Researcher: An arginine stands out at this site, a long, positively charged side chain beside a largely hydrophobic patch. It belongs to our target, tRNA 2-thiouridine synthesizing protein D from Cellvibrionaceae.

The target sequence is: MLFSLVINSGPHSLHGGTSYNALQYAQALVRNQHKIHRLFFYGDGVYNLNAQAITPQGEFDLAAAWSTFINENNIDSVVCIAAAARRGVLDESESKRHNKAAPNLLGNSELSGLGQLIEAAATSDRVITFG

The starting antibody Fv is: VH: DVQLQESGPSLVKPSQTLSLTCSVTGDSISFDLWSWIRKFPGNRLEYMGYVFDEELTYYNPSLKSRISITRDTSKNQYYLDLNSVTTEDTATYYCANPFQNYWGQGTLVTVSA VL: DIVLTQSPATLSVTPGNSVSLSCRASQSIDKKLHWYQQKSHESPRLLIKYTSTRLSGIPSRFRGRGRGTRFRLSINSVETEDFGMYFCQQFKTELLTFGGGTKLEIK

Backbone model:
Amino acid sequence: MLFSLVINSGPHSLHGGTSYNALQYAQALVRNQHKIHRLFFYGDGVYNLNAQAITPQGEFDLAAAWSTFINENNIDSVVCIAAAARRGVLDESESKRHNKAAPNLLGNSELSGLGQLIEAAATSDRVITFG
Amino acid sequence: DVQLQESGPSLVKPSQTLSLTCSVTGDSISFDLWSWIRKFPGNRLEYMGYVFDEELTYYNPSLKSRISITRDTSKNQYYLDLNSVTTEDTATYYCANPFQNYWGQGTLVTVSA
Amino acid sequence: DIVLTQSPATLSVTPGNSVSLSCRASQSIDKKLHWYQQKSHESPRLLIKYTSTRLSGIPSRFRGRGRGTRFRLSINSVETEDFGMYFCQQFKTELLTFGGGTKLEIK
């Protein structure tokens, strides 16, 4: 089956956090021979893809785990541009447009708008929301 | 079984606000393509707008200054407000999640003096 | 805005014959198009997703094809329950638009 996942929670929840649950679910989909059409990070979920977030030693680095998962499975990973901008998560283009010092979005993901969510809803067999 | 039902007035005077409620049963409205679509006399369909949640809403540009779509997840309802109506807003109004094939029965709203 | 032009506006057909309905987009929408049916006194219902994928329960006599700006819905051996309005709808952009519709009626 073809799935898209919407992640609306950030990486900072300890023990059983919603974003951690979303990653576990996504990994299970791939293990069970399902396909992931798109990951859509929105709201506080955009923080999962902040390349400059620092995970304290001894804690699980959920952002790194998302990045590894996206890369290893060649997944289309999209971040809501409005939610990202409000939260200071920027790609190269948005960083320059707003005269900010540097981009901080993981390079394996892209900022995009509502159109990518619409396409995911129209195309996927299921859309599952975490958060 | 998911069911959608429109409720609200069937007659609205020009310049007033048209307010409709969609009640959803059988599924949660927490995050999905909850839409308002209207059918004019002559069978033309117009996608008015939709709400996924409070941060992810979209309104047809032709209606942008007049339309609001909101939701109340505790009541499992979402709403249409269309301001400053004219006789050209006479139509059958549907609440829908069309990609999931969920449609209300439709409610005819006539705008007349 | 992406304009969808459906033709013909009306198709009269004897049951048992086959028909083809046209939907033309003002710009390329790839394959990002749905087909809906609306019978008299009913709400619309989704028939075909993403140009060619029938929803569960839709008879195999309904077939969609196309890409870019030209799309067709074929109905092989039309049955009496098939009469009504047919609409195409694009999802290339966040502004979702419908075609003007084709009325399929008994000849």
């Amino acid at each position: 089956m073809l799935f898209s996942l919407v992640i609306n929670s950030g990486p900072h929840s300890l023990h059983g956090g919603t974003s951690y649950n979303a990653l576990q679910y996504a990994q299970a989909l791939v293990r069970n021979q399902h396909k992931i059409h798109r990951l859509f990070f929105y709201g506080d979920g955009v923080y999962n893809l902040n390349a400059q977030a620092i995970t304290p030693q001894g804690e699980f680095d959920l952002a790194a785990a998302w990045s590894t998962f996206i890369n290893e499975n060649n997944i289309d990973s999209v971040v809501c541009i409005a939610a990202a901008a409000r939260r200071g998560v920027l790609d190269e283009s948005e960083s320059k447009r707003h005269n900010k010092a540097a981009p901080n979005l993981l390079g394996n993901s892209e900022l995009s708008g509502l159109g990518q969510l619409i396409e995911a809803a129209a195309t996927s067999d299921r859309v599952i929301t975490f958060g | 079984d998911v069911q959608l039902q429109e409720s609200g007035p069937s007659l609205v005077k020009p310049s007033q606000t048209l307010s409709l409620t969609c009640s959803v049963t059988g599924d949660s409205i927490s995050f999905d393509l909850w839409s308002w679509i209207r059918k004019f006399p002559g069978n033309r369909l117009e996608y008015m707008g939709y709400v996924f949640d409070e941060e992810l809403t979209y309104y047809n540009p032709s209606l942008k200054s007049r339309i609001s779509i909101t939701r109340d997840t505790s009541k499992n309802q979402y709403y249409l407000d269309l301001n400053s109506v004219t006789t050209e807003d006479t139509a059958t109004y549907y609440c829908a999640n069309p990609f999931q094939n969920y449609w209300g029965q439709g409610t005819l709203v006539t705008v007349s003096a | 805005d992406i304009v969808l032009t459906q033709s013909p506006a009306t198709l009269s057909v004897t049951p048992g014959n086959s028909v083809s309905l046209s939907c033309r987009a003002s710009q390329s929408i790839d394959k990002k198009l749905h087909w809906y049916q609306q019978k008299s006194h009913e709400s619309p219902r989704l028939l075909i997703k993403y140009t060619s994928t029938r929803l569960s329960g839709i008879p195999s006599r309904f077939r969609g094809r196309g890409r870019g700006t030209r799309f067709r819905l074929s109905i092989n051996s039309v049955e009496t329950e098939d009469f009504g309005m047919y609409f195409c709808q694009q999802f290339k952009t966040e502004l979702l638009t419908f075609g003007g519709g084709t009325k399929l009626e008994i000849k």

Modeller: All the structures and shifts in binding here are computed from predicted interfaces, not measured. Numbering is sequential along each chain. Antibody residues carry VH or VL, and the rest are the target's. At the start, VH reaches V6, Y42 and T129, and both chains touch the helix running from L114 to T123.

Researcher: The first round combines VH F31Y, VH F52L and VH D53N. Is that variant predicted to be a stronger binder?

Modeller: Yes, it is predicted to be stronger, and becomes the best design so far. VH position 31 leaves V6, Y42, L117 and T129 for R126 and I128, while VH position 52 moves from the helix to V6. VH N53 gives up the aspartate's hydrogen bond to Y42 and only grazes T129 and G131. VH Y58 loses L114, but hydrogen bonds form from VH E55 to N8 and from VH Q100 to the S124 backbone. No single change can take the credit.

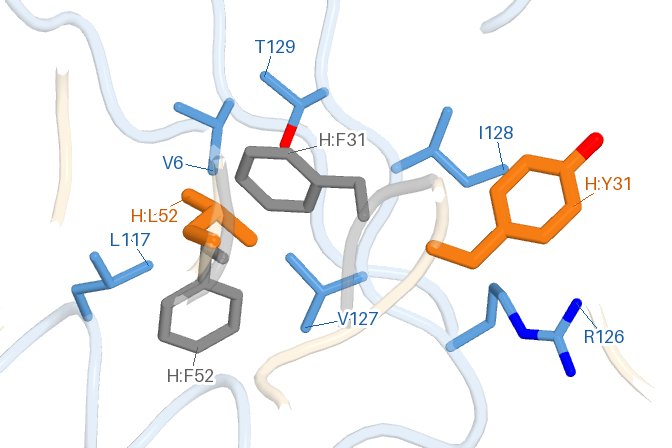
VH F31Y and VH F52L near V6, L117, R126 and I128, with the old binder laid onto the new pose, old side chains gray, new ones orange and target residues blue. Only one of the repeated predictions is pictured each time, with dashes for its possible hydrogen bonds; the description keeps to bonds found in a majority of the models.

Researcher: Is predicted binding diminished if we then make VH Y31L?

Modeller: Yes, the model has it diminished, so tyrosine stays. Leucine lies against T129 instead of R126 and I128. VH D27 and VH D32 lose their salt bridges to R126, and VH D32 its backbone pairing with V127. New contacts with L114, I118 and R87 apparently cannot compensate.

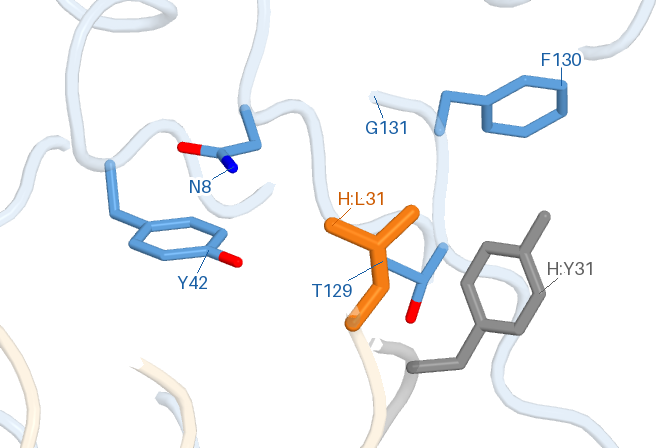
VH Y31L near N8, Y42 and T129, with the old binder laid onto the new pose.

Researcher: Are VH D27T, VH L56P and VL T93S together expected to enhance or reduce affinity?

Modeller: They are expected to reduce it greatly, and are dropped. Beforehand, VH D27 pairs with R126, VH L56 rests on Y42 and L117, and VL T93 brushes G115 and I118. The variant cannot be placed reliably. Losing the charge or bending the loop with proline could be responsible.

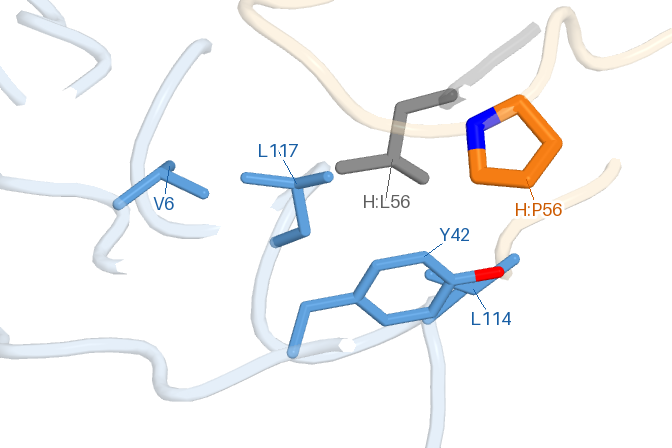
VH L56P near Y42 and L117, with the variant laid onto the earlier design's pose.

Researcher: Does VH D32H give a stronger binder in the model?

Modeller: No, it is predicted to bind about as well, and is not kept. Aspartate makes a salt bridge to R126 and hydrogen bonds to the V127 backbone, whereas histidine only skims that stretch. VH Y31 takes over the backbone pairing, which may offset the loss.

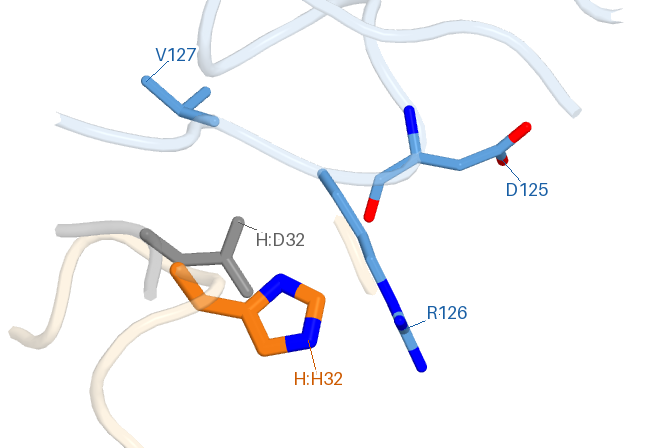
VH D32H beside D125, R126 and V127.

Researcher: Is modelled binding diminished with VH F99W?

Modeller: Yes, the predicted loss is large, so phenylalanine stays. Its ring sits on A121 and A122, while the tryptophan variant has no dependable pose. Alanines let a ring come close to the helix, perhaps leaving no room for a larger one.

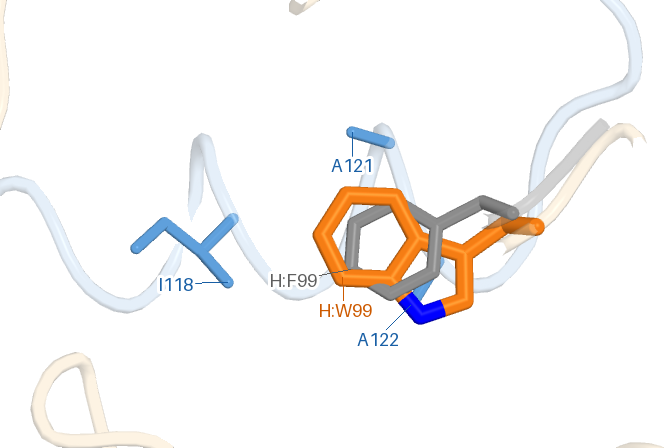
VH F99W beside I118, A121 and A122.

Researcher: Is VH Y31I expected to be affinity-enhancing or affinity-reducing?

Modeller: It is expected to be reducing, and is set aside. Isoleucine hardly reaches R126 and I128, where tyrosine packs, and VH E55 loses its hydrogen bond to N8. Taken with leucine, this suggests that a shorter aliphatic group cannot replace a ring lying against the arginine.

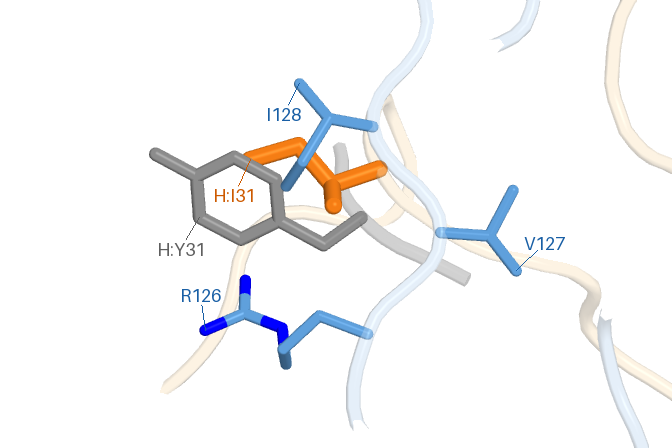
VH Y31I beside R126, V127 and I128.

Researcher: Do VH N53H, VH L56P and VL L96Y make a stronger predicted binder?

Modeller: No, a far weaker one is predicted, with no reliable pose, and none is kept. The original leucines cover Y42 and L117 from VH and I118 from VL, while VH N53 makes little contact. Proline is a suspect again, but it never appears alone.

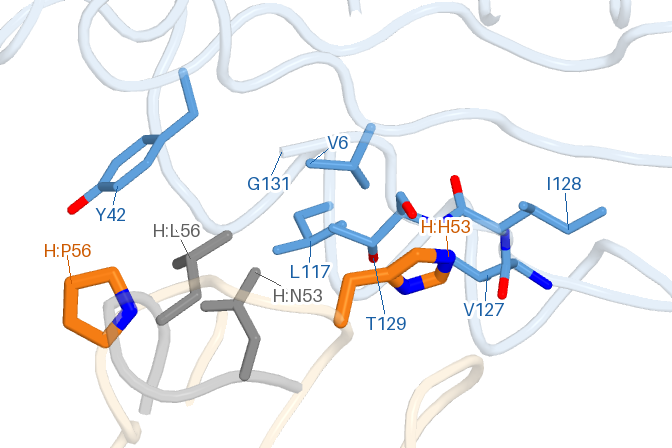
VH N53H and VH L56P near Y42, L117, T129 and G131, with the variant laid onto the earlier design's pose.

Researcher: Is predicted binding diminished in the VH L56I variant?

Modeller: No, it is predicted to be enhanced, making this the best design so far. Isoleucine keeps Y42 and lets go of L117, and VL Y50 gains a hydrogen bond to E119. Branching nearer the backbone may shift how the Fv sits, since the local contacts alone don't explain the gain.

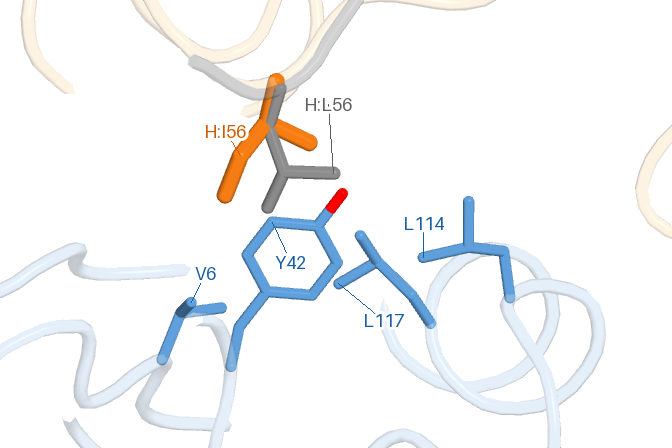
VH L56I among V6, Y42, L114 and L117.

Researcher: On this new background, is VH D32H expected to raise or lower affinity?

Modeller: It is expected to lower it, so aspartate stays. Histidine leans on R126 but lacks the salt bridge and the bonds to V127. VH Y31 again picks up the backbone pairing, and VH L52 loses V6. A change tolerated in one design can be costly in a close relative.

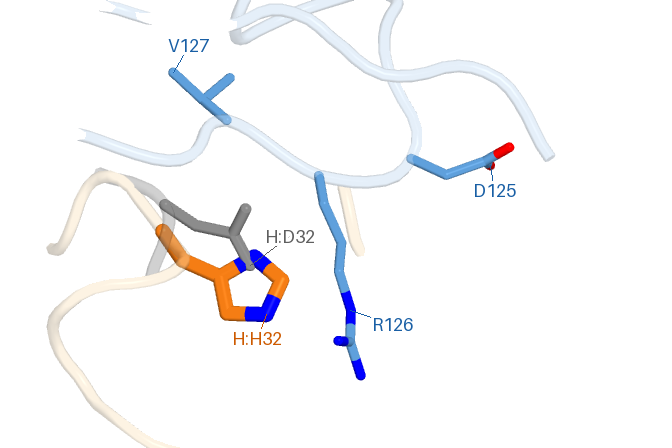
VH D32H next to D125, R126 and V127.

Researcher: Is the VH Q100K variant computed to be a stronger binder?

Modeller: Yes, it is computed to be stronger, and is carried forward. Glutamine hydrogen-bonds to the backbone of S124 and D125, while lysine keeps only D125 and brings a like charge near R126. VH F99 gains I118 as VL L96 loses it, and the bond from VH E55 to N8 goes. Lysine may suit a backbone carbonyl, but these contacts don't clearly account for the improvement.

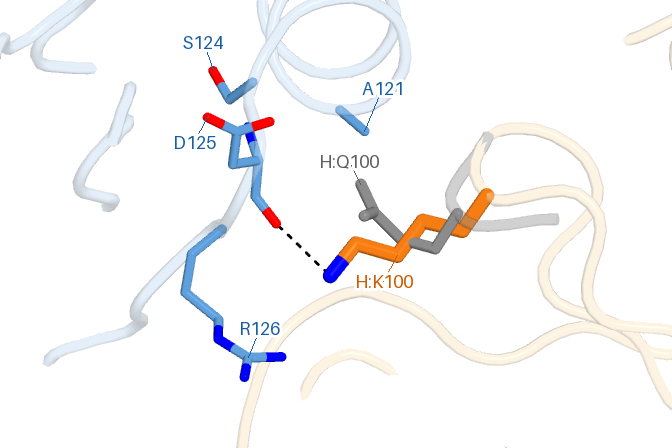
VH Q100K near A121, S124, D125 and R126.

Researcher: Does VH D27A diminish predicted binding?

Modeller: Yes, predicted binding falls sharply, and the change is dropped. Alanine makes no lasting contact where aspartate pairs with R126, and the salt bridge from VH D32 disappears too. The two aspartates seem to hold the arginine together.

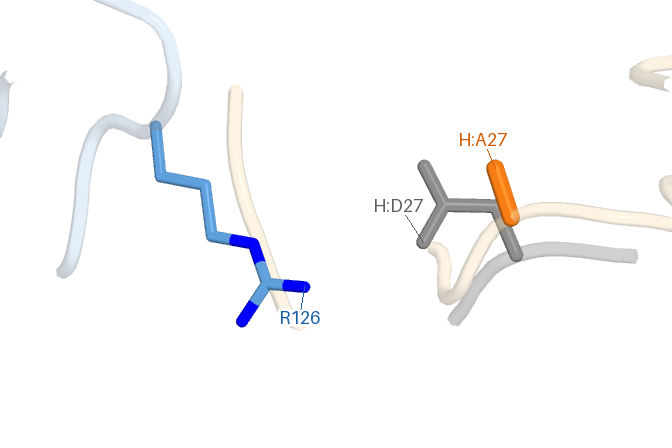
VH D27A with the target's R126.

Researcher: Is VH E55Y expected to be enhancing or reducing?

Modeller: It is expected to be neither, so glutamate stays. Both side chains merely brush N8 and G131, and tyrosine adds only a glancing touch on Y42. The position appears peripheral.

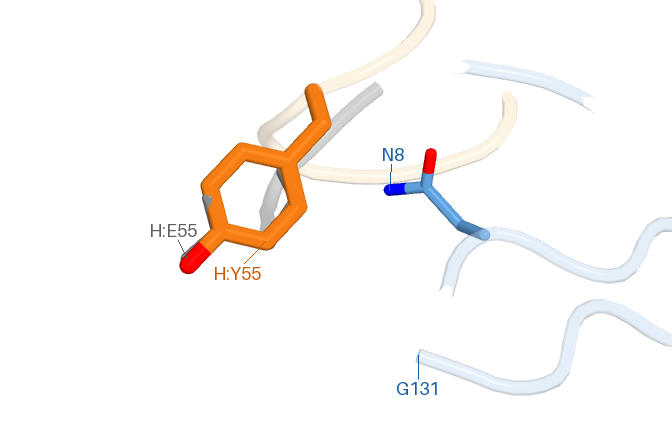
VH E55Y near N8 and G131.

Researcher: With VH I56 and VH K100 in place, is VH F99W predicted to bind more strongly?

Modeller: No, it is predicted to be far weaker, and is dropped again. Tryptophan keeps A121 and A122 but cedes I118 to VL L96, and VL Y50 loses its hydrogen bond to E119. The bigger ring may disturb how both chains meet the helix.

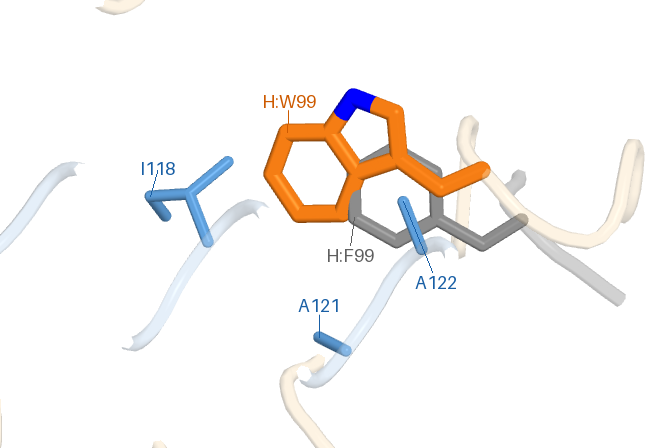
VH F99W next to I118, A121 and A122.

Researcher: Is modelled binding diminished by VH D32E, VH Y50S and VL E94R together?

Modeller: Yes, severely in the prediction, so all three are discarded. The original residues hold R126 and V127, I118, and L114 respectively, and the variant has no trustworthy pose. Lengthening an acid, removing a ring and reversing a charge could each contribute.

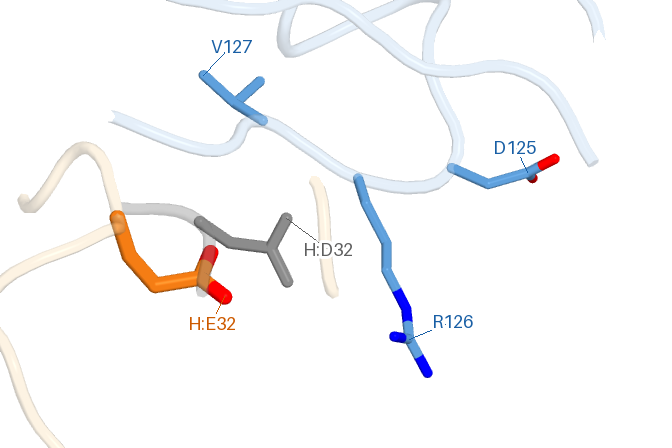
VH D32E beside D125, R126 and V127.

Researcher: Is VH Y50W expected to enhance or reduce affinity?

Modeller: It is expected to enhance it, giving the best design so far. Tryptophan rests on I118 as tyrosine does, and VH L52 now reaches L117. The broader ring plausibly covers this hydrophobic part of the helix more fully.

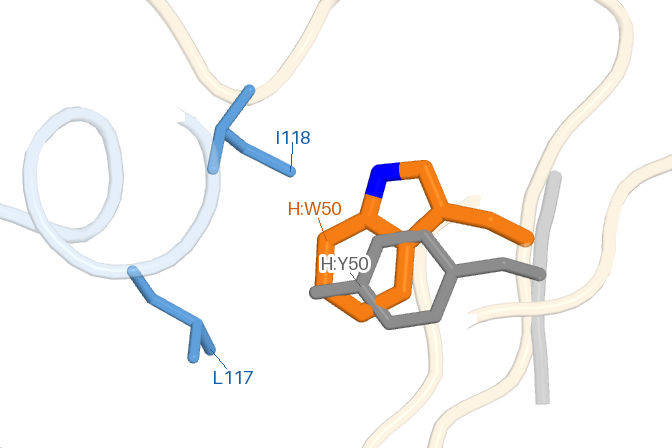
VH Y50W beside L117 and I118.

Researcher: Is a variant with VH D27E, VH W50R and VL L96I a stronger binder in the model?

Modeller: No, it is modelled as much weaker, and is not kept. VH R50 and VL I96 still touch I118, but VH E27 finds no stable partner, both salt bridges to R126 vanish, and VH L52 loses L117. Either the lost bridges or a charge against the hydrophobic helix could explain it, and this round cannot separate the changes.

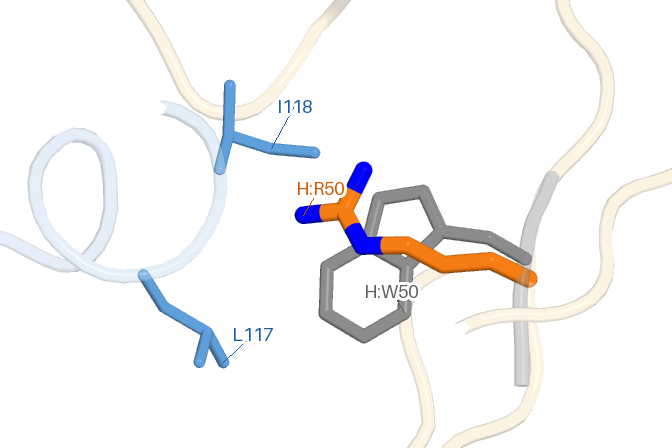
VH W50R beside L117 and I118.

Researcher: Is predicted binding diminished with VH W50L?

Modeller: Yes, it is predicted to be greatly diminished, so tryptophan stays. Leucine still meets I118, and VH Y58 gains L114, but VH L52 loses L117 and VL Y50 its bond to E119. Hydrophobicity alone seems insufficient without the ring's bulk.

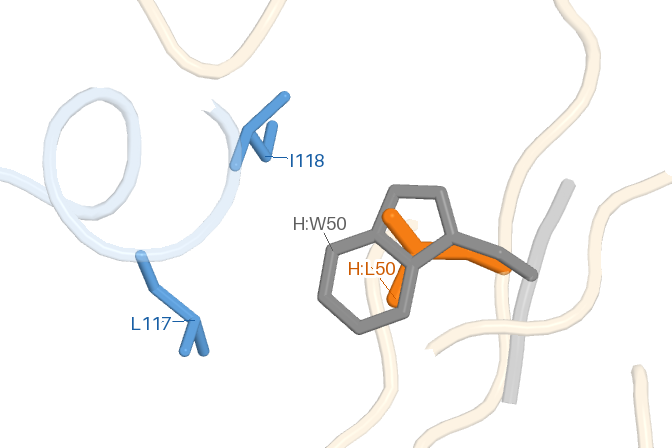
VH W50L beside L117 and I118.

Researcher: Which design is best overall?

Modeller: The one carrying F31Y, Y50W, F52L, D53N, L56I and Q100K, all in VH. It is predicted to bind far better than the start, with a confidently modelled interface.

Its sequence is: VH: DVQLQESGPSLVKPSQTLSLTCSVTGDSISYDLWSWIRKFPGNRLEYMGWVLNEEITYYNPSLKSRISITRDTSKNQYYLDLNSVTTEDTATYYCANPFKNYWGQGTLVTVSA VL: DIVLTQSPATLSVTPGNSVSLSCRASQSIDKKLHWYQQKSHESPRLLIKYTSTRLSGIPSRFRGRGRGTRFRLSINSVETEDFGMYFCQQFKTELLTFGGGTKLEIK

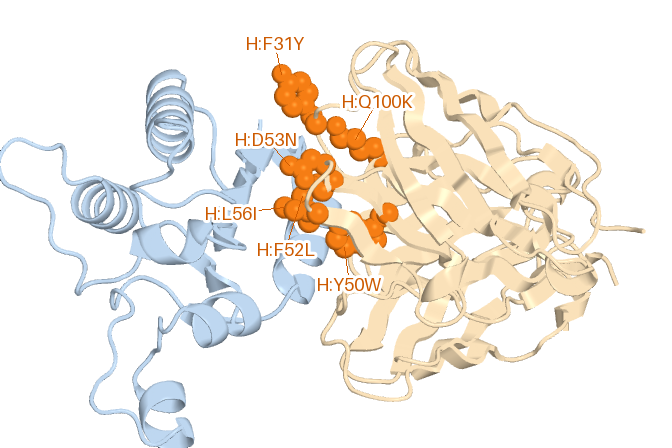
The whole final complex, with the target pale blue, the binder pale orange and the side chains that differ from the start as orange spheres.

Researcher: What does this target want from a binder?

Modeller: Around R126, the predictions favor aspartates at VH 27 and VH 32 for salt bridges, tyrosine at VH 31 against R126 and I128, and backbone pairing with V127. On the helix, they favor rings of particular sizes: tryptophan at VH 50 over I118, and phenylalanine at VH 99 over I118, A121 and A122.

They also prefer isoleucine at VH 56 against Y42 and lysine at VH 100 by the D125 backbone. VH L52 covers V6, L117 and T129, VH N53 bonds to the G131 backbone, and VL K32, VL Y50 and VL F91 surround E119, though none of those is tested alone.

The predictions argue against giving up either aspartate, putting leucine or isoleucine at VH 31, shrinking VH 50 or enlarging VH 99 to tryptophan. Proline at VH 56 also looks risky, though that evidence comes only from combined changes.